# Side-chain replacements in an antibody Fv against a surfactin synthase carrier domain

The target is the carrier domain of surfactin synthase subunit 2 from Bacillus subtilis.

Target sequence: APKTESEKKLAEIWEGILGVKAGVTDNFFMIGGHSLKAMMMTAKIQEHFHKEVPIKVLFEKPTIQELALYLEENE

Starting Fv, numbered sequentially along each chain: VH: EVQLQQPGPVLVKPGPSVKISCKASGFTITDYVMHWVKQSHGKSLEWIGLVLPSYNLLYYNQQFKGKATLTVDTSSSTAYMDLNSLTSEDSAVYYCTRHPEDDLVFDVWGTGTTVTVSS VL: QIVLTQSPALMAASPGEKVTITCSVSSSVSIAPLHWYQQKSETSPKPWIYGTSNLASGVPVRFSGSGSGTSYSLTISSMEAEDAATYYCQQSFLPPLTFGGGTKLEIK

Co-folded model of the target and the binder:
Amino acid sequence: APKTESEKKLAEIWEGILGVKAGVTDNFFMIGGHSLKAMMMTAKIQEHFHKEVPIKVLFEKPTIQELALYLEENE
Amino acid sequence: EVQLQQPGPVLVKPGPSVKISCKASGFTITDYVMHWVKQSHGKSLEWIGLVLPSYNLLYYNQQFKGKATLTVDTSSSTAYMDLNSLTSEDSAVYYCTRHPEDDLVFDVWGTGTTVTVSS
Amino acid sequence: QIVLTQSPALMAASPGEKVTITCSVSSSVSIAPLHWYQQKSETSPKPWIYGTSNLASGVPVRFSGSGSGTSYSLTISSMEAEDAATYYCQQSFLPPLTFGGGTKLEIK
Repeated sequence: APKTESEKKLAEIWEGILGVKAGVTDNFFMIGGHSLKAMMMTAKIQEHFHKEVPIKVLFEKPTIQELALYLEENE
Repeated sequence: EVQLQQPGPVLVKPGPSVKISCKASGFTITDYVMHWVKQSHGKSLEWIGLVLPSYNLLYYNQQFKGKATLTVDTSSSTAYMDLNSLTSEDSAVYYCTRHPEDDLVFDVWGTGTTVTVSS
Repeated sequence: QIVLTQSPALMAASPGEKVTITCSVSSSVSIAPLHWYQQKSETSPKPWIYGTSNLASGVPVRFSGSGSGTSYSLTISSMEAEDAATYYCQQSFLPPLTFGGGTKLEIK
């Protein structure tokens, strides 16, 4: 379950894009993600976190937990 | 009938820009992802980028960032691509194409616009 | 970016022959799903096979697609003259979206 504010925001973004609830260790690309949905996620991250995240980061950090840590470290 | 109509061939001089239209008919343009693809003479297809209007998403192939500008006018059901700073290397056939959000295959292609940049 | 290599670049087949065209990825990462397009001279590409193995609407059943991981193929069980065209594979897994270099298939 999401615990941090970043994890909770990402969980809502993922649910909106993927149509399913994701656990914080679920791999985006294993639960219905693909290139278009990854591009959609970068737009939502910019909207809600005010950060421009390179799309390669989403492929390198494909879980909510990993991506939340990335966003918190790169404030 | 579902169609993407593009203008016929254009001949332009190096330096200025050209704006290519892609008129959608037979479907609601905001339900689809609009893409542009370049095909140089005798060469493969190169992806330029996409616009998904319903999500305010605009994404470019890095190779074309700064060269191409993509827009969609939903009121006229028309996608546009503006190519700037034209050189002979921009001479190609340019296609618009689409796919729905849930299927990533380009199911309908535009008629293609041949751009020839003179020397 | 993911480079797709098609083989052969050019081939010819007689009516009735089996044709196999391949598309392979430059990396070790799986790129499913993979799509195929047919393009005839001076016309726009048409979707032909999508999601690796699904025939697009109107595509004859003599065509099939297969593959996984780093290697994919388009097969024509029995060549017909109307099948002469250029075939392109395309991956939509990792941006930028990329196409193979094409295989020009001619009728003998």

Every structure and every effect on binding described here was computed, and none was measured in an experiment.

## H:H99S

The first mutant, H:H99S in CDR-H3, was predicted to be advantageous. The histidine had only grazed L36 of the target, and the serine made no lasting contact at all. (Binder residues carry H: or L: for the heavy or light chain; target residues have no prefix.)

The larger changes were nearby. H:L50 and H:E101 came to rest against L36, while H:V33 lost its packing there and H:L104 lost its contact with H34. A smaller side chain may have let the surrounding loops settle differently around the target's leucine. This mutant became the parent sequence, meaning the best design so far, on which new mutants were built and against which they were judged.

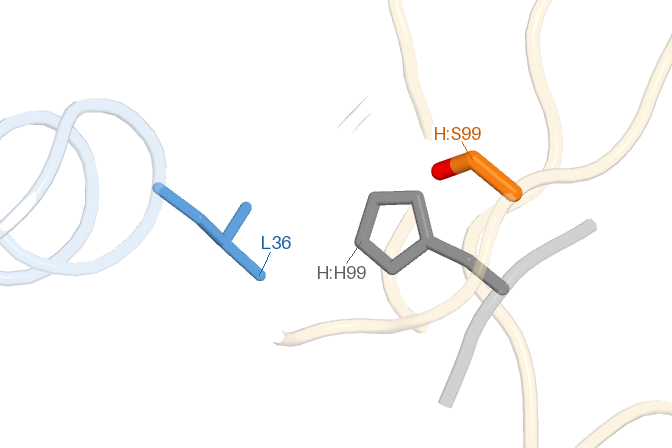
H:H99S beside target L36, with the old side chain in gray, the new one in orange and the target in blue. Dashes in these pictures mark polar contacts in a single prediction; the text goes by what most predictions agree on, which may be fewer bonds.

## H:D102E

Lengthening an acidic side chain in CDR-H3 with H:D102E was predicted to be harmless, with no clear gain. Aspartate and glutamate each just brushed H34, which lies in a target loop. The extra methylene group preserved the charge and found nothing new to touch, so the unchanged ranking was easy to understand. The parent sequence kept its aspartate.

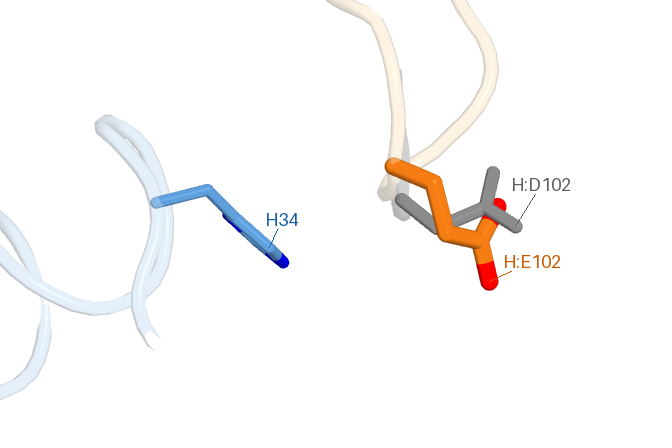
H:D102E shown with target H34.

## H:Y59A/L:L94A

The double replacement H:Y59A/L:L94A came out far behind in the prediction. In CDR-H2, the tyrosine had spanned M39 and I55, two hydrophobic residues on target helices, whereas alanine reached only M39. In CDR-L3, alanine still touched the target's F59 as the leucine had, though with much less side chain to offer.

New contacts appeared elsewhere, H:V33 with L36, H:L52 with M40 and H:L104 with S35, but they did not compensate. Lost nonpolar surface was a likely cause, although this mutant could not tell us how much each alanine cost. Both were discarded.

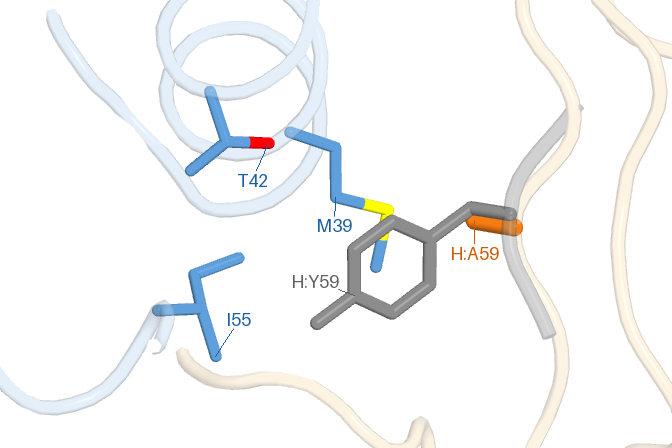
H:Y59A shown with target M39, T42 and I55.

## H:L57I

H:L57I, a swap between isomers in CDR-H2, ranked worse than the parent sequence. Leucine had lain against both M39 and M40. Isoleucine held on to M40 and picked up A43, but gave up M39, and H:L52 gained a contact with M40.

The two side chains have the same size and similar hydrophobicity, so shape was the natural suspect. Isoleucine branches right next to the backbone, which may have steered it away from M39. The leucine stayed.

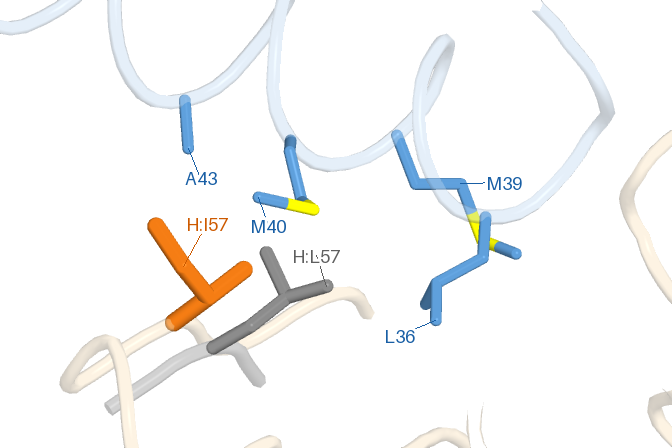
H:L57I shown with target L36, M39, M40 and A43.

## H:L57F/L:F93W

Two larger, aromatic side chains, H:L57F/L:F93W, were together predicted to be helpful. The phenylalanine at H:57 retained both methionines, M39 and M40, whose flexible, sulfur-containing side chains generally pack well against rings. In CDR-L3, the old phenylalanine had touched only F59. The tryptophan touched both F59 and F29, and it also formed a backbone hydrogen bond with S35.

Around them, H:L52 picked up M40 and L:P95 let go of S35. The wider reach of the tryptophan offered an appealing explanation, but the replacements arrived together and neither could be credited alone. Both entered the parent sequence.

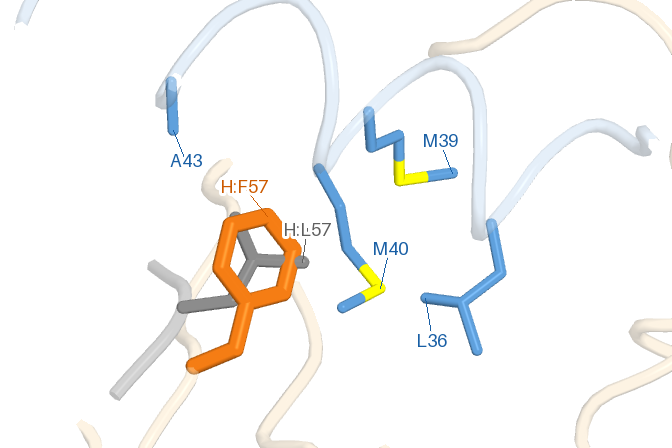
H:L57F shown with target L36, M39, M40 and A43.

## L:I31F

In CDR-L1, L:I31F was predicted to be tolerated, ranking about level with the parent sequence. Neither the isoleucine nor the phenylalanine had a persistent contact with the target. An aromatic ring evidently added little when there was no target surface within its reach, and the replacement was not kept.

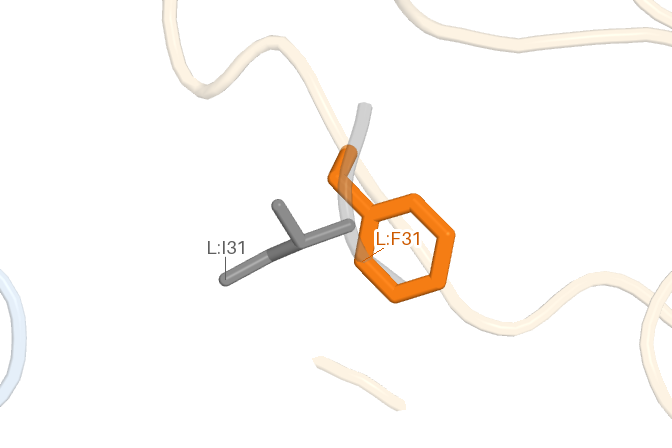
L:I31F, with no target residue near enough to be drawn.

## H:F57L/H:Y59Q

H:F57L/H:Y59Q, which restored the original leucine and put glutamine in place of the nearby tyrosine, was predicted to be very damaging. Leucine covered M39 and M40, just as phenylalanine had. Glutamine, however, kept only M39 and lost I55. Elsewhere, H:L52 came away from M40 and the backbone hydrogen bond between L:W93 and S35 disappeared, while L:P95 regained S35.

This was the second mutant in which losing the tyrosine and its I55 contact accompanied a large drop. That pointed toward H:59, but once again a second replacement clouded the reading. The parent sequence retained both rings.

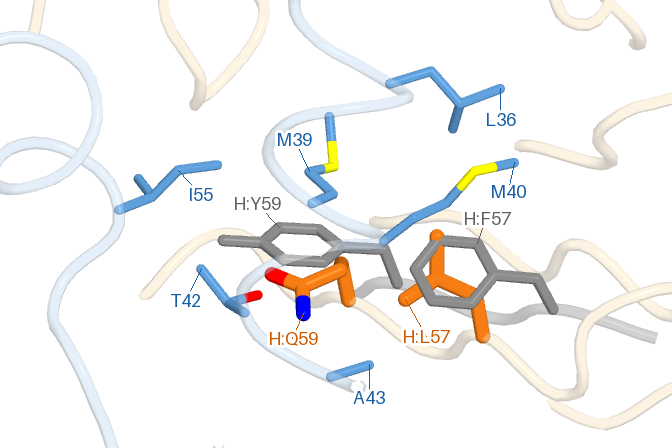
H:F57L/H:Y59Q shown with target L36, M39, M40, T42, A43 and I55.

## H:V33Y/H:E101I

The mutant H:V33Y/H:E101I ranked far worse. In the parent sequence, the CDR-H1 valine made a glancing contact with L36, and the CDR-H3 glutamate packed against that same leucine. For the mutant, the prediction did not settle on a reliable binding arrangement, so there were no new contacts to interpret.

A bulky tyrosine and a branched isoleucine might have crowded the space around L36, but that remained a guess, and either one could have been responsible. Neither was carried forward.

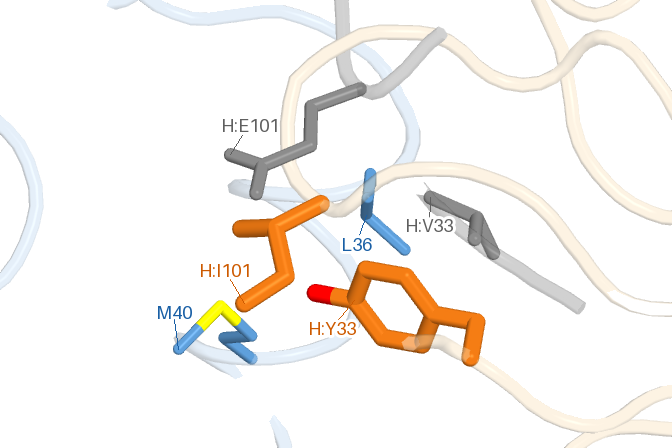
H:V33Y/H:E101I shown with target L36 and M40.

## L:L34I

The conservative replacement L:L34I in CDR-L1 left the predicted ranking essentially unchanged. This position had no stable contact with the target before or after. The same leucine-to-isoleucine swap had been harmful at H:57, which suggested that branching mattered more where a side chain had to fit the target. The parent sequence stayed as it was.

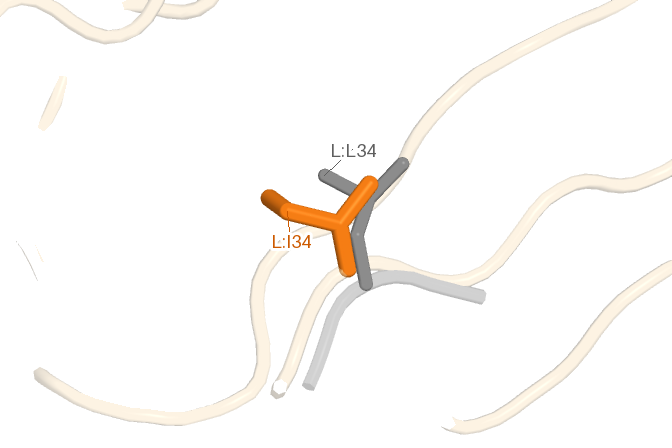
L:L34I, with no target residue in range to be shown.

## L:W93L/L:L94V

Shrinking two adjacent CDR-L3 residues with L:W93L/L:L94V was predicted to be strongly harmful. Leucine at L:93 preserved the backbone hydrogen bond to S35 and the contact with F59, but it no longer reached F29. At L:94, the leucine had been lying against both K56 and F59, and valine kept only F59.

Each position thus lost one partner while remaining hydrophobic. The likely lesson was that this loop needed enough bulk to cover the surface on either side of F59, although the loss could not be divided between the two replacements. Both were dropped.

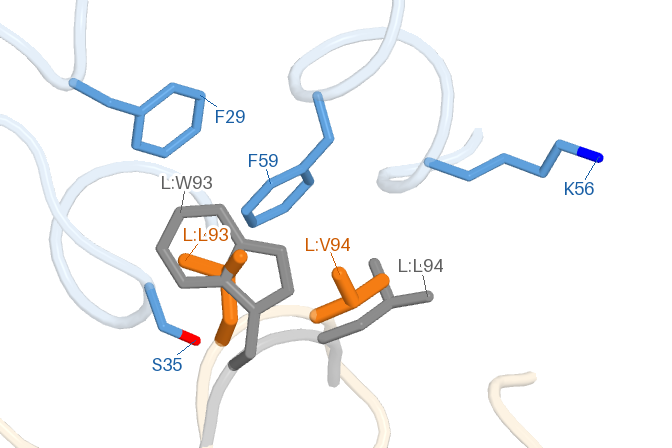
L:W93L/L:L94V shown with target F29, S35, K56 and F59.

## H:Y59E

On its own, H:Y59E came out far behind the parent sequence in the prediction. Glutamate touched M39 but lacked the tyrosine's contact with I55. H:L52 also lost M40, and L:P95 gained S35.

With no second replacement involved, the cost could now be assigned to H:59. A charge beside methionine and isoleucine is generally unfavorable, but neutral alanine and glutamine had also missed I55, so the absent ring was the simpler explanation. The tyrosine was retained.

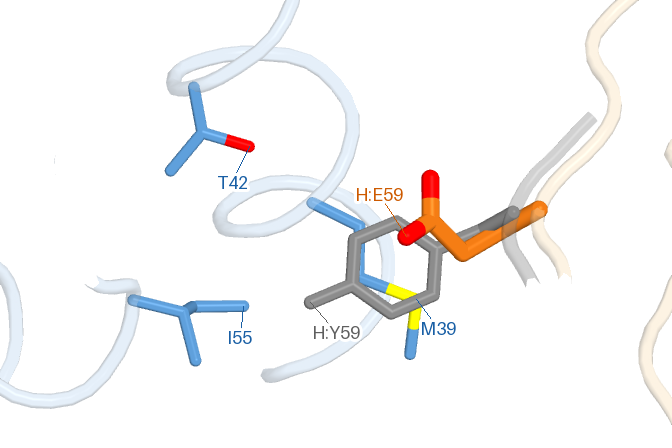
H:Y59E shown with target M39, T42 and I55.

## H:Y59S

A small, uncharged residue at the same position, H:Y59S, was also predicted to be severely damaging. Serine lost I55 and kept only a faint touch on M39, while L:P95 again picked up S35. Like tyrosine, serine carries a hydroxyl group, but it has no ring to extend across the hydrophobic patch. A hydroxyl close to the backbone was apparently no substitute, and this mutant was set aside.

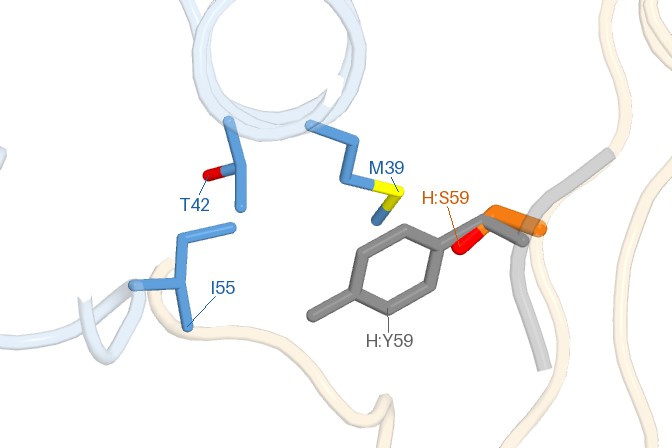
H:Y59S shown with target M39, T42 and I55.

## H:Y55K

H:Y55K, which replaced another CDR-H2 tyrosine, came out ahead in the prediction. Tyrosine had rested on M40 and lysine did the same, presumably using the hydrocarbon stretch of its side chain. No salt bridge appeared, and the only other change was that H:L52 lost its contact with M40.

The contacts therefore did not explain the gain. They did show that M40 could be engaged from this position without a ring. The lysine joined the parent sequence.

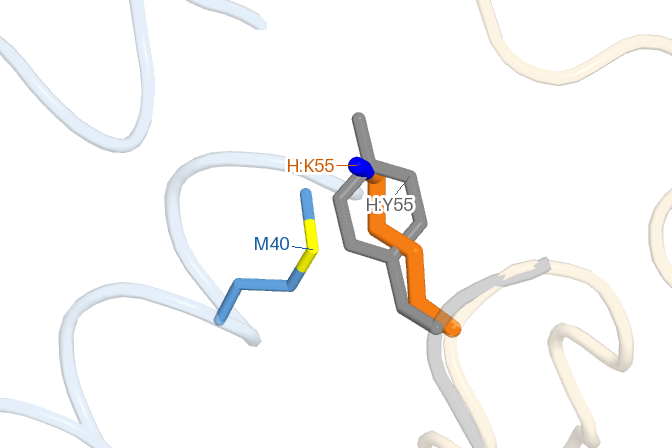
H:Y55K shown with target M40.

## H:Y59L

With the hydrophobic replacement H:Y59L, the design ranked far worse. Leucine packed against M39 and, like every other substitute here, failed to hold I55. The losses spread across both chains: H:L50 left M39, L:P95 left F59, and L:S92 lost its backbone hydrogen bond to S35.

Hydrophobicity alone was thus not enough. The length and flat shape of tyrosine seemed to be what bridged M39 and I55, perhaps also steadying the target against the neighboring loops. H:Y59 remained in place.

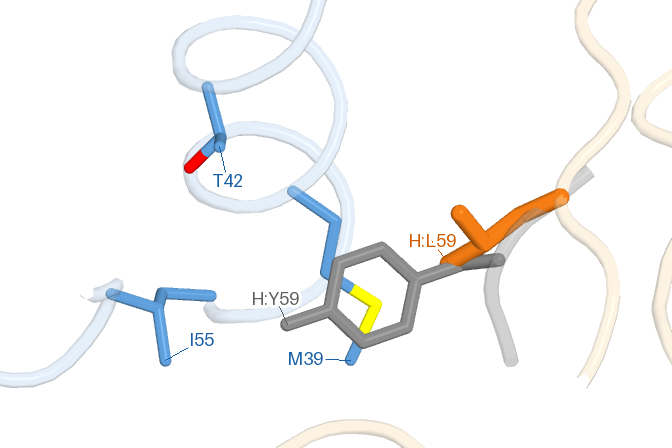
H:Y59L shown with target M39, T42 and I55.

## H:L50T

The prediction put H:L50T, at the beginning of CDR-H2, far behind the parent sequence. Leucine had contacted both L36 and M39, whereas the shorter, more polar threonine kept only M39. H:Y59 lost I55, and L:W93 lost both F29 and its backbone hydrogen bond to S35.

There were gains too: H:W47 met M39, H:F57 met A43, and H:K65 formed a salt bridge with the target's E52. This pattern suggested that the target had shifted once the leucine's support was gone, and even a new charge pair did not make up for it. The threonine was not adopted.

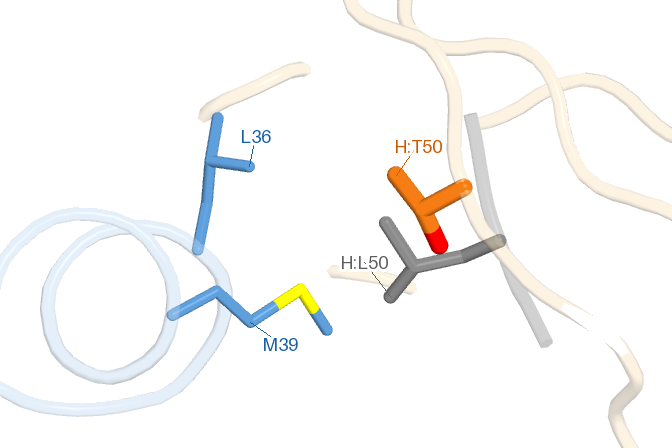
H:L50T shown with target L36 and M39.

## H:F57S

H:F57S was predicted to be harmful. In the current parent sequence, the phenylalanine lay across L36, M39 and M40, and serine kept only M40. As with isoleucine earlier, losing M39 from this position went with a poorer ranking. A large side chain able to cover both methionines appeared to suit the site, so the phenylalanine stayed.

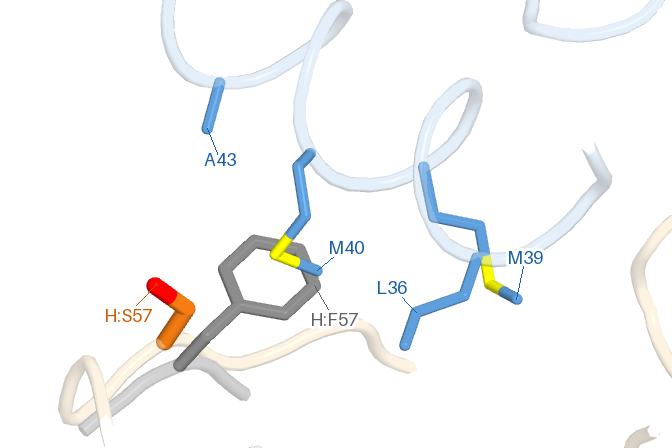
H:F57S shown with target L36, M39, M40 and A43.

## The resulting design and the target's preferences

The best design overall carried H:H99S/H:Y55K/H:L57F/L:F93W. It ranked far better than the starting Fv, and its interface was predicted with confidence.

Final Fv: VH: EVQLQQPGPVLVKPGPSVKISCKASGFTITDYVMHWVKQSHGKSLEWIGLVLPSKNFLYYNQQFKGKATLTVDTSSSTAYMDLNSLTSEDSAVYYCTRSPEDDLVFDVWGTGTTVTVSS VL: QIVLTQSPALMAASPGEKVTITCSVSSSVSIAPLHWYQQKSETSPKPWIYGTSNLASGVPVRFSGSGSGTSYSLTISSMEAEDAATYYCQQSWLPPLTFGGGTKLEIK

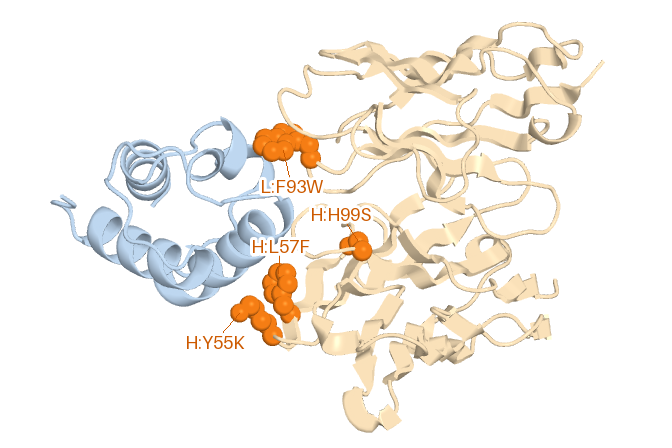
The whole final complex, with the target in pale blue, the binder in pale orange and the side chains that differ from the start as orange spheres.

The predictions favored broad nonpolar coverage of a largely helical surface, supplied mainly by CDR-H2 and CDR-L3. On the heavy chain, they favored leucine at H:50 against L36 and M39, phenylalanine at H:57 across L36, M39 and M40, and tyrosine at H:59 bridging M39 and I55. H:L52 and H:E101 completed the packing around L36. Lysine at H:55 and serine at H:99 were also preferred, for less clear reasons.

On the light chain, the favored arrangement placed tryptophan at L:93 against F29 and F59, leucine at L:94 against K56 and F59, and L:P95 against M39, I55 and F59. L:S92 and L:W93 added backbone hydrogen bonds to S35.

The replacements tried at L:31, L:34 and H:102, which had little or no target contact, made no clear difference. The predictions argued against giving up the H:Y59 ring, putting threonine at H:50 or isoleucine or serine at H:57, shrinking L:93 and L:94 together, and combining H:V33Y with H:E101I. Above all, they favored side chains with the size and shape to span neighboring hydrophobic residues of the target.